The target is phosphopantetheine adenylyltransferase from Prevotellaceae.

Target sequence: MKIGIFTGTFDPFTIGHQNIAERALPMFDKLVIAVAMSKLKHANEEIEKRVEDIKAVFPKECAELVDAGDASKGFRLEVVSYDDLTIDLAHRLGAKFLVRGVRSAKDFEYEREQADINKQLGGVETILLFSDPRYSSISSTLVRELRFFGREVDEFLPKAKV

Starting minibinder: SSAELRRILRIFLYLMENYRDEIKNNDELASLARRFMRVLREFRRSGSEEDIEEMREIAREMLRELGVDEEEVRRELERRERRR

Predicted starting complex, target first:
């Protein structure tokens, strides 16, 4: 079974992240979207909300079994939180692939450096997906800044699907 | 020394995962991270204890520039492992 993990703080999960997740999903039998927990422990309730908000973007995939004949294989898309190193998460989940989005040259350099060590220490292959140009200016940081100044951000966020 | 390299690499990964924005947006920190990777590639060829020591010194400089306590990082990595 091919399992990929898509990691990030997702604070918040944006339409740019949604695009990456949708493009990654057909590469694997299961995609796990993994929310990295903050250094701040008291954000646990906020993390749980973040996880549920992401699940609401992918209701069909979160309910679709990987294998209808073996429910222990879980769902096509799962959303979790984690507080250990990404390579430790990958081993725990049986995931051999990490997916990351790249918006800029600085992102690429940064991701390349981590990918080398993750491969060496954890045997995890990293797949980099370049951001769709439509979303390259969208980041969680931009959304948080706009919210701080009281601006509407709905256009940058996925809509919950029912 | 293999165990020490593993510990140094885990600290480096911790910094890269938890201080992404700080490292990306600071030219000195970004340069230290690239230099760490260069020394790691050299170590793969040399097997040199001098390269391990240089990587340790780079990681400590990154910790210093970030204002992060190395012992706190080691405890946090151990604590997270025990909670699983």
């Amino acid at each position: 079974m091919k399992i990929g993990i898509f990691t990030g703080t997702f604070d918040p999960f944006t339409i740019g992240h949604q695009n990456i997740a949708e493009r990654a999903l057909p590469m694997f039998d299961k995609l796990v979207i993994a929310v990295a927990m903050s250094k701040l422990k008291h954000a646990n309730e906020e993390i749980e909300k973040r996880v549920e908000d992401i699940k609401a973007v992918f209701p069909k995939e979160c309910a679709e079994l990987v294998d209808a004949g073996d429910a222990s294989k879980g769902f096509r898309l799962e959303v979790v939180s984690y507080d250990d190193l990404t390579i430790d998460l990958a081993h725990r989940l049986g995931a051999k692939f990490l997916v990351r989005g790249v918006r800029s040259a600085k992102d690429f350099e940064y991701e390349r450096e981590q990918a080398d060590i993750n491969k060496q220490l954890g045997g995890v292959e990293t797949i980099l997906l370049f951001s769709d140009p439509r979303y390259s200016s969208i980041s969680s940081t931009l959304v948080r800044e706009l919210r701080f100044f009281g601006r509407e951000v709905d256009e940058f966020l996925p809509k919950a699907k029912v | 020394s293999s165990a020490e390299l593993r510990r140094i690499l885990r600290i480096f990964l911790y910094l890269m995962e938890n201080y992404r924005d700080e490292i990306k947006n600071n030219d000195e920190l970004a340069s230290l991270a690239r230099r760490f990777m260069r020394v790691l590639r050299e170590f793969r060829r040399s097997g040199s204890e001098e390269d391990i020591e240089e990587m340790r010194e780079i990681a400590r400089e990154m910790l210093r520039e970030l204002g992060v306590d190395e012992e706190e990082v080691r405890r946090e990595l151990e604590r997270r492992e025990r909670r699983r």

All structures and binding changes here are predicted by a computational model, not measured.

What does R20->P + R83->M do to the starting binder?

Prediction: The variant outperforms it in silico and becomes the template, the design on which further mutations are made. In helix 2, P20 keeps R20's contact with target Y110, giving up salt bridges to D107 and E111 but escaping the like charge of R100. That relief may help, though it cannot be separated from the change at binder position 83, which makes no lasting contact.

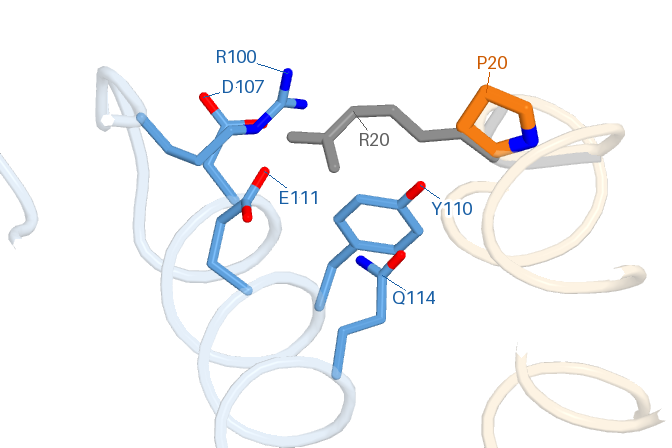
R20->P beside target R100, D107, Y110 and E111, with the old side chain gray, the new one orange and target residues blue. Only one of the repeated predictions is pictured each time, with dashes for its possible hydrogen bonds; the discussion ignores those that don't recur across predictions.

How does E17->L + M37->N fare?

Prediction: It is far inferior by the score. In helix 1, leucine cannot make E17's hydrogen bonds to target T86. In helix 3, N37 hydrogen-bonds to target E113 but leaves I117. Each site probably receives the opposite of the polarity it prefers.

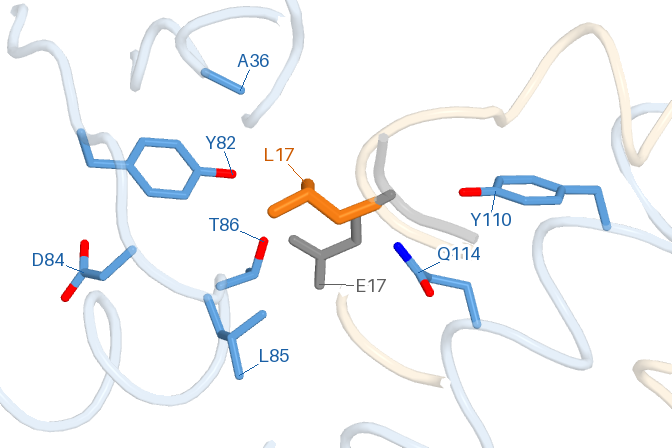
E17->L near target L85 and T86.

What follows from L9->Y + N25->E?

Prediction: By the model, binding is much less likely. L9 in helix 1 lies against target I117 and L121, whereas tyrosine keeps only L121, suggesting that the ring fits this hydrophobic patch poorly. Binder position 25 only grazes target K106 either way.

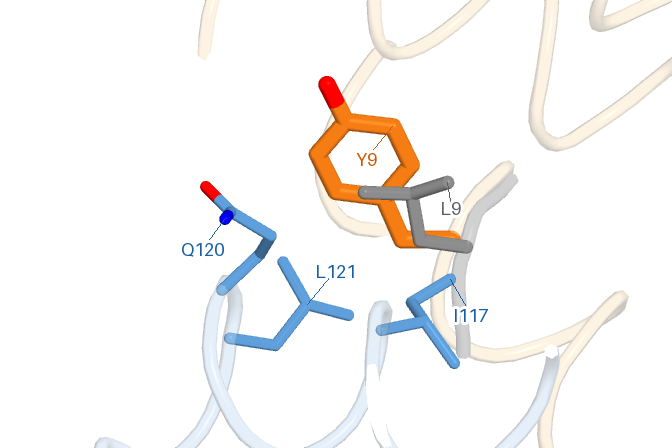
L9->Y with target I117, Q120 and L121.

How does F12->Y + L13->Q compare with the template?

Prediction: It underperforms badly in silico. Y12 preserves the contact with target I117. Q13 gains a hydrogen bond to target N118 but loses Q114 and I117, and burying its amide among L85, I87 and L121 is plausibly costly.

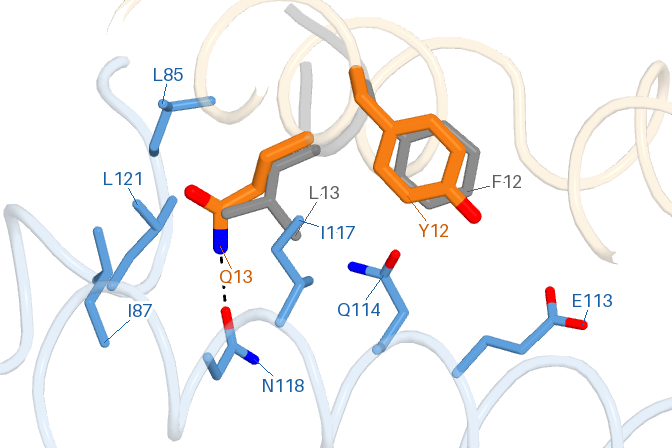
F12->Y + L13->Q among target L85, I87, I117, N118 and L121.

What is the effect of L9->V + A33->S?

Prediction: The score rates this variant far inferior. The shorter V9 retains target I117 but no longer reaches L121. S33 adds a hydrogen bond to target E113, which alanine only skims, so either that bond fails to compensate or serine brings its own cost.

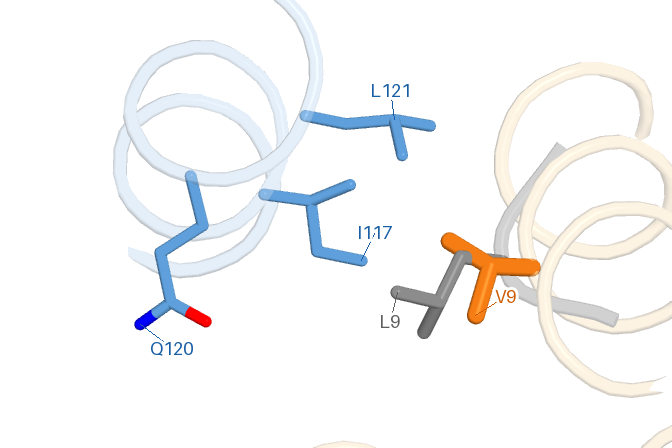
L9->V facing target I117 and L121.

What happens with R10->Y + P20->V?

Prediction: The binder is much less likely to bind, by the model. Y10 rests on target L85 and I87 but lacks arginine's salt bridge to D88, and V20 loses proline's contact with target Y110. Either loss could matter.

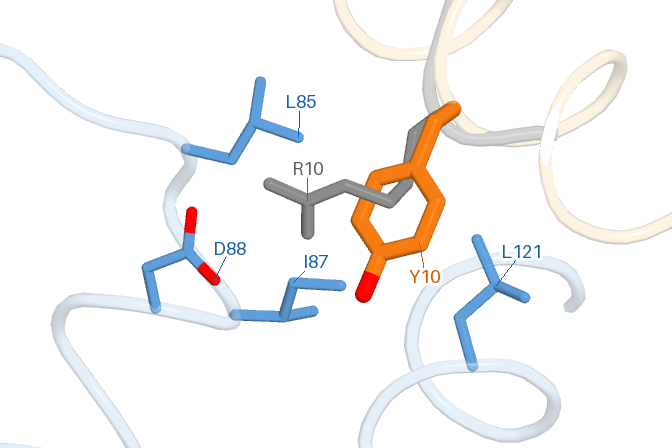
R10->Y beside target L85, I87 and D88.

Where does K24->L + R44->L stand?

Prediction: In silico, it underperforms the template. L24 lies against target K106 and Y110 without lysine's salt bridge to D107. L44 in helix 3 gives up a salt bridge to target D116 and a hydrogen bond to Q120. The missing polar contacts are a likely cause.

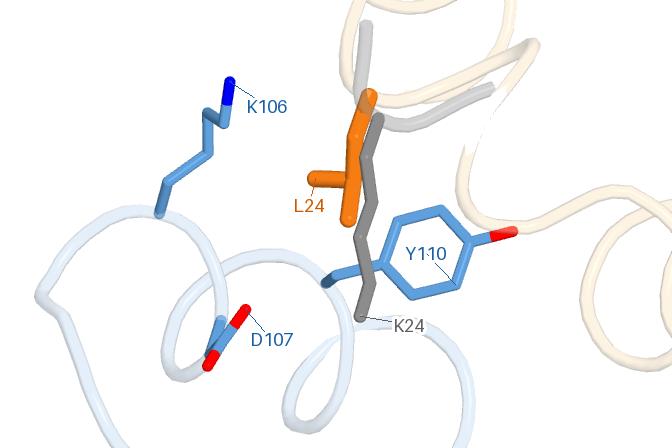
K24->L with target K106, D107 and Y110.

What does M16->K + A30->M do?

Prediction: It is superior by the score and becomes the template. K16 keeps methionine's packing on target Y110 and Q114 and the backbone hydrogen bond to Y110, while adding a salt bridge to E113. Lysine's long carbon chain and charged tip seem to suit this mixed surface. M30 reaches target K106, which alanine does not, so both mutations may contribute.

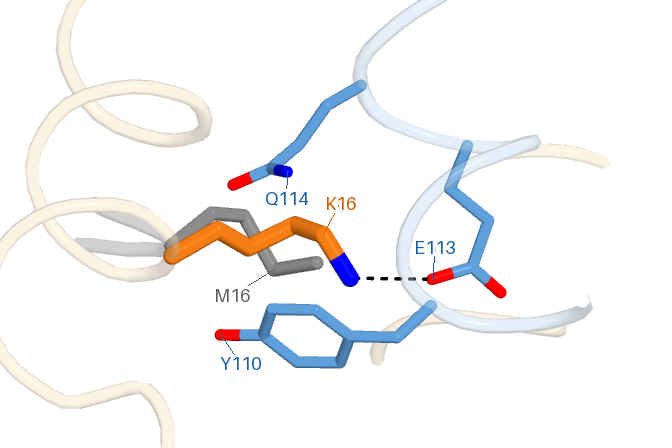
M16->K with target Y110, E113 and Q114.

How does E17->Q + N18->F compare with this template?

Prediction: It is about as likely to bind, by the model, and is not kept. Q17 preserves the hydrogen bonds to target T86 and adds one to the D84 backbone, suggesting that hydrogen bonding matters more here than charge. Unlike asparagine, F18 contacts target M37, S38 and K41, without a net gain.

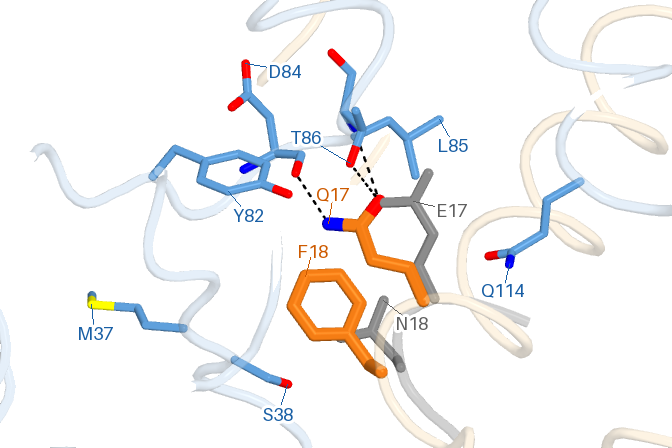
E17->Q + N18->F near target M37, S38, D84 and T86.

What comes of A33->L + R84->L?

Prediction: This variant underperforms by a wide margin in silico. L33 reaches target Y110, but binder M30 loses target K106, perhaps through crowding. At the binder's C terminus, L84 touches target D88 and R92 but cannot keep the salt bridge to D88.

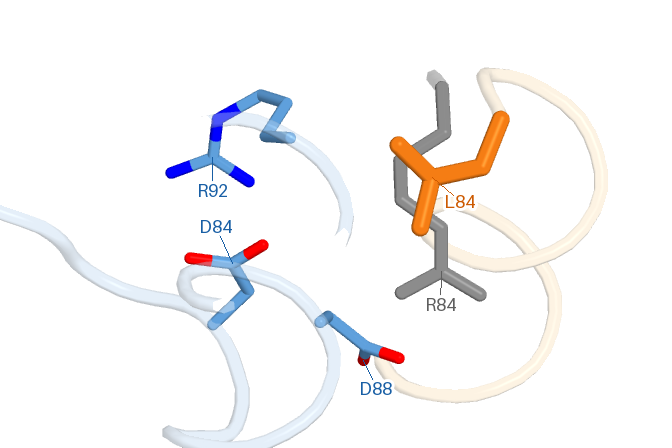
R84->L beside target D84, D88 and R92.

How does I11->T + N18->F fare?

Prediction: It is level by the score, and the template stays. Neither residue at binder position 11 engages the target steadily. F18 now settles on target A36, D83 and D84, and its changing partners hint at a loosely defined site.

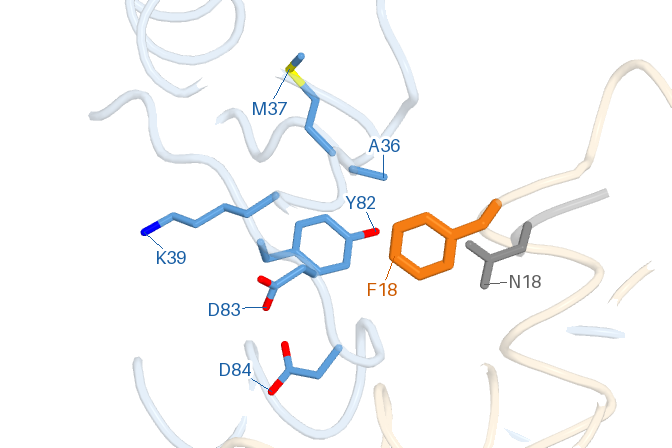
N18->F near target A36, D83 and D84.

What is the result of L5->F + L9->M?

Prediction: The model finds binding much less likely. F5, like leucine, only brushes target Q120, and M9 still meets target I117 and L121, so these contacts do not explain the result. The binder does shift, however, with L13 losing target Q114 and both K24 and M30 losing their packing on target K106.

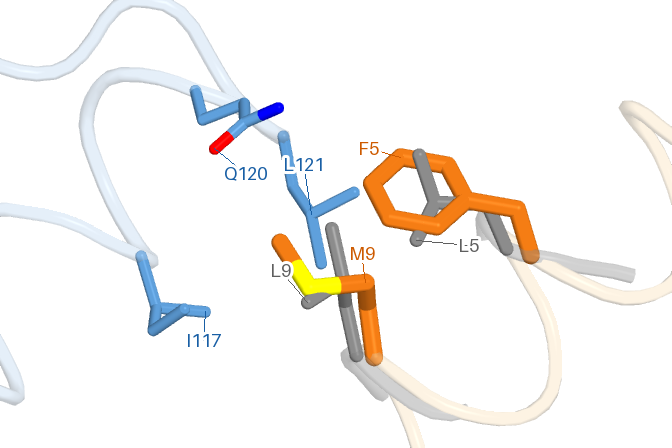
L5->F + L9->M with target I117, Q120 and L121.

Where does N18->F + K24->L stand?

Prediction: It roughly matches the template in silico and is not carried forward. F18 spreads over target A36, M37, S38, D83 and D84. L24 keeps target K106 and Y110 but drops the D107 salt bridge. That bridge seems dispensable here, which points toward R44->L as the costlier half of K24->L + R44->L.

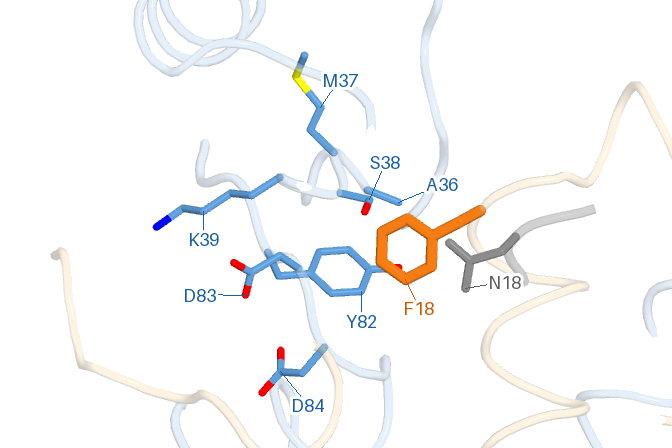
N18->F among target A36, M37, S38, D83 and D84.

What happens with L9->I + L13->F?

Prediction: By the score, it is far inferior. The model cannot place this variant reliably, so its contacts are unknown. The template's two leucines cover target L85, Q114, I117 and L121, and a β-branched side chain and a ring may not fit there despite being hydrophobic.

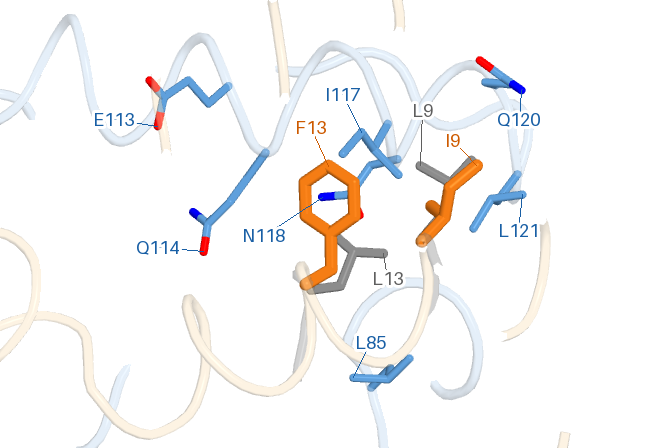
L9->I + L13->F laid onto the template's pose, near target L85, Q114, I117 and L121.

What follows from K16->N + A33->N?

Prediction: The variant strongly underperforms in silico. N16 still touches target Y110 and Q114 but has no charge to pair with E113, and N33 makes only glancing contact. Binder P20 and I23 also come off target Y110, suggesting looser packing around that ring.

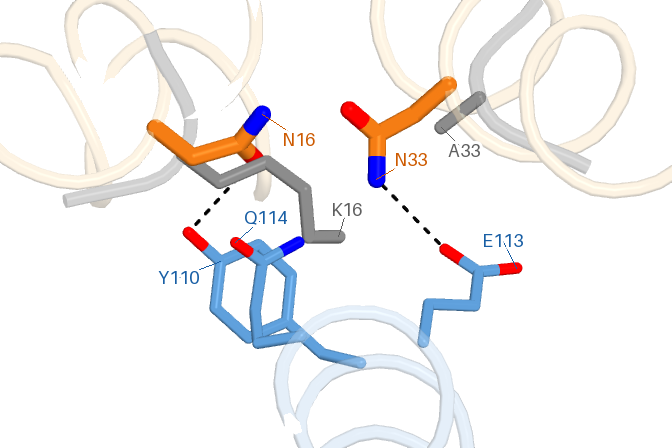
K16->N + A33->N with target Y110, E113 and Q114.

How does R10->F + M30->K fare?

Prediction: It is far less likely to bind, by the model. F10 keeps target L85 but forfeits the D88 salt bridge. K30 loses methionine's contact with target K106, possibly because the two lysines repel.

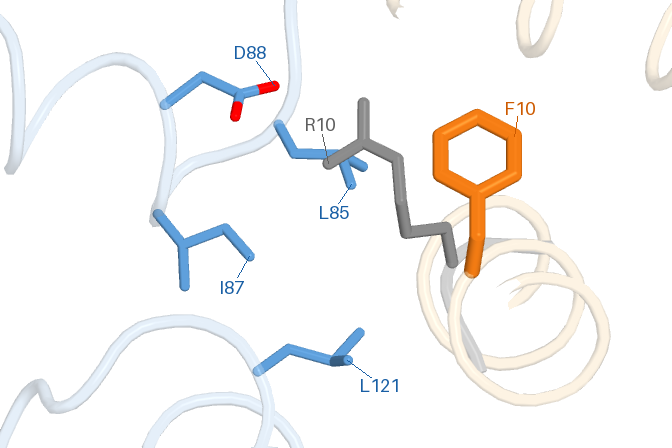
R10->F beside target L85 and D88.

What is the effect of R10->Q + E17->F?

Prediction: The score rates it inferior to the template. Q10 stays on target L85 without a salt bridge to D88. F17 exchanges hydrogen bonds to target T86 for packing on A36 and Y82, which apparently does not repay the polar losses.

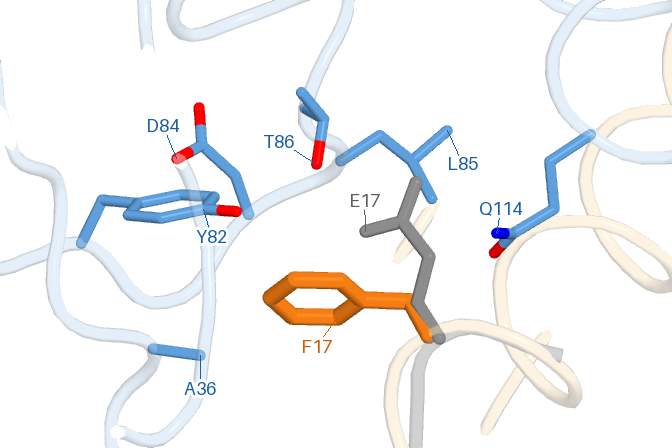
E17->F near target A36, Y82 and T86.

What does L40->V + R44->V do?

Prediction: In silico, it underperforms heavily. V40 loses leucine's contact with target I117, and V44 loses arginine's links to target D116 and Q120. Valine is probably too short to reach across from this part of helix 3.

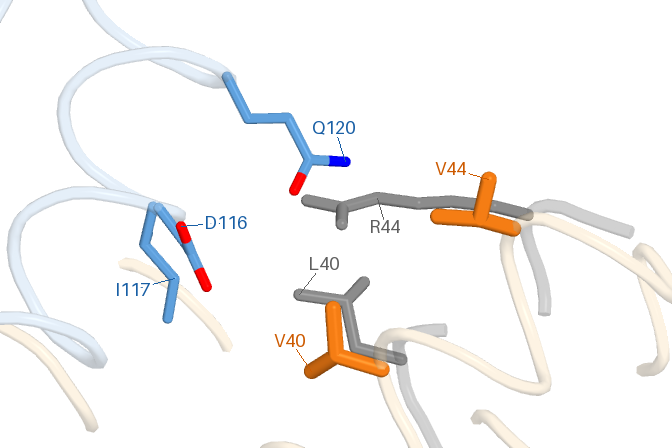
L40->V + R44->V facing target D116, I117 and Q120.

The best design carries M16->K + R20->P + A30->M + R83->M and is far more likely to bind than the start, by the model.

Final sequence: SSAELRRILRIFLYLKENYPDEIKNNDELMSLARRFMRVLREFRRSGSEEDIEEMREIAREMLRELGVDEEEVRRELERRERMR

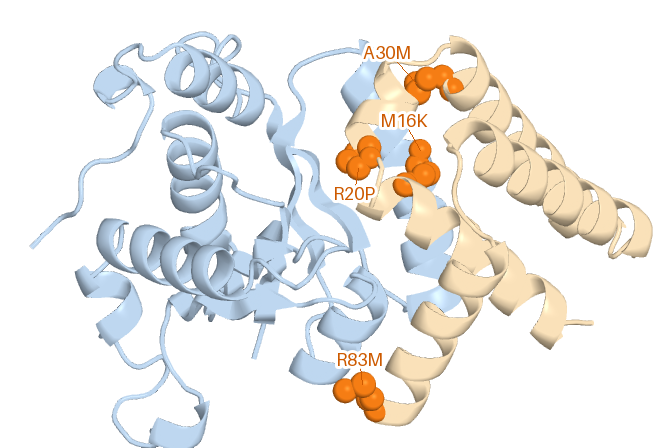
The final complex, with the target pale blue, the binder pale orange and side chains that differ from the start as orange spheres.

The predictions favor a hydrophobic center, with binder L9, F12, L13, M37 and L40 gathered around target I117 and extending to L85 and L121. Around it, they favor R10 and R84 paired with target D88, R44 reaching target D116 and Q120, and glutamate or glutamine at position 17 hydrogen-bonding to target T86. Binder K16, P20, I23 and K24 surround target Y110, with K16 also pairing with target E113 and M30 resting on target K106.

Because the mutations come in pairs, individual preferences remain inferences. The predictions argue against replacing the leucines at binder positions 9, 13 and 40, even with other hydrophobic residues, against enlarging A33, and against trading the polar contacts at 10, 17, 44 and 84 for nonpolar ones. Threonine at 11, phenylalanine at 18 and leucine at 24 appear tolerated but bring no predicted gain.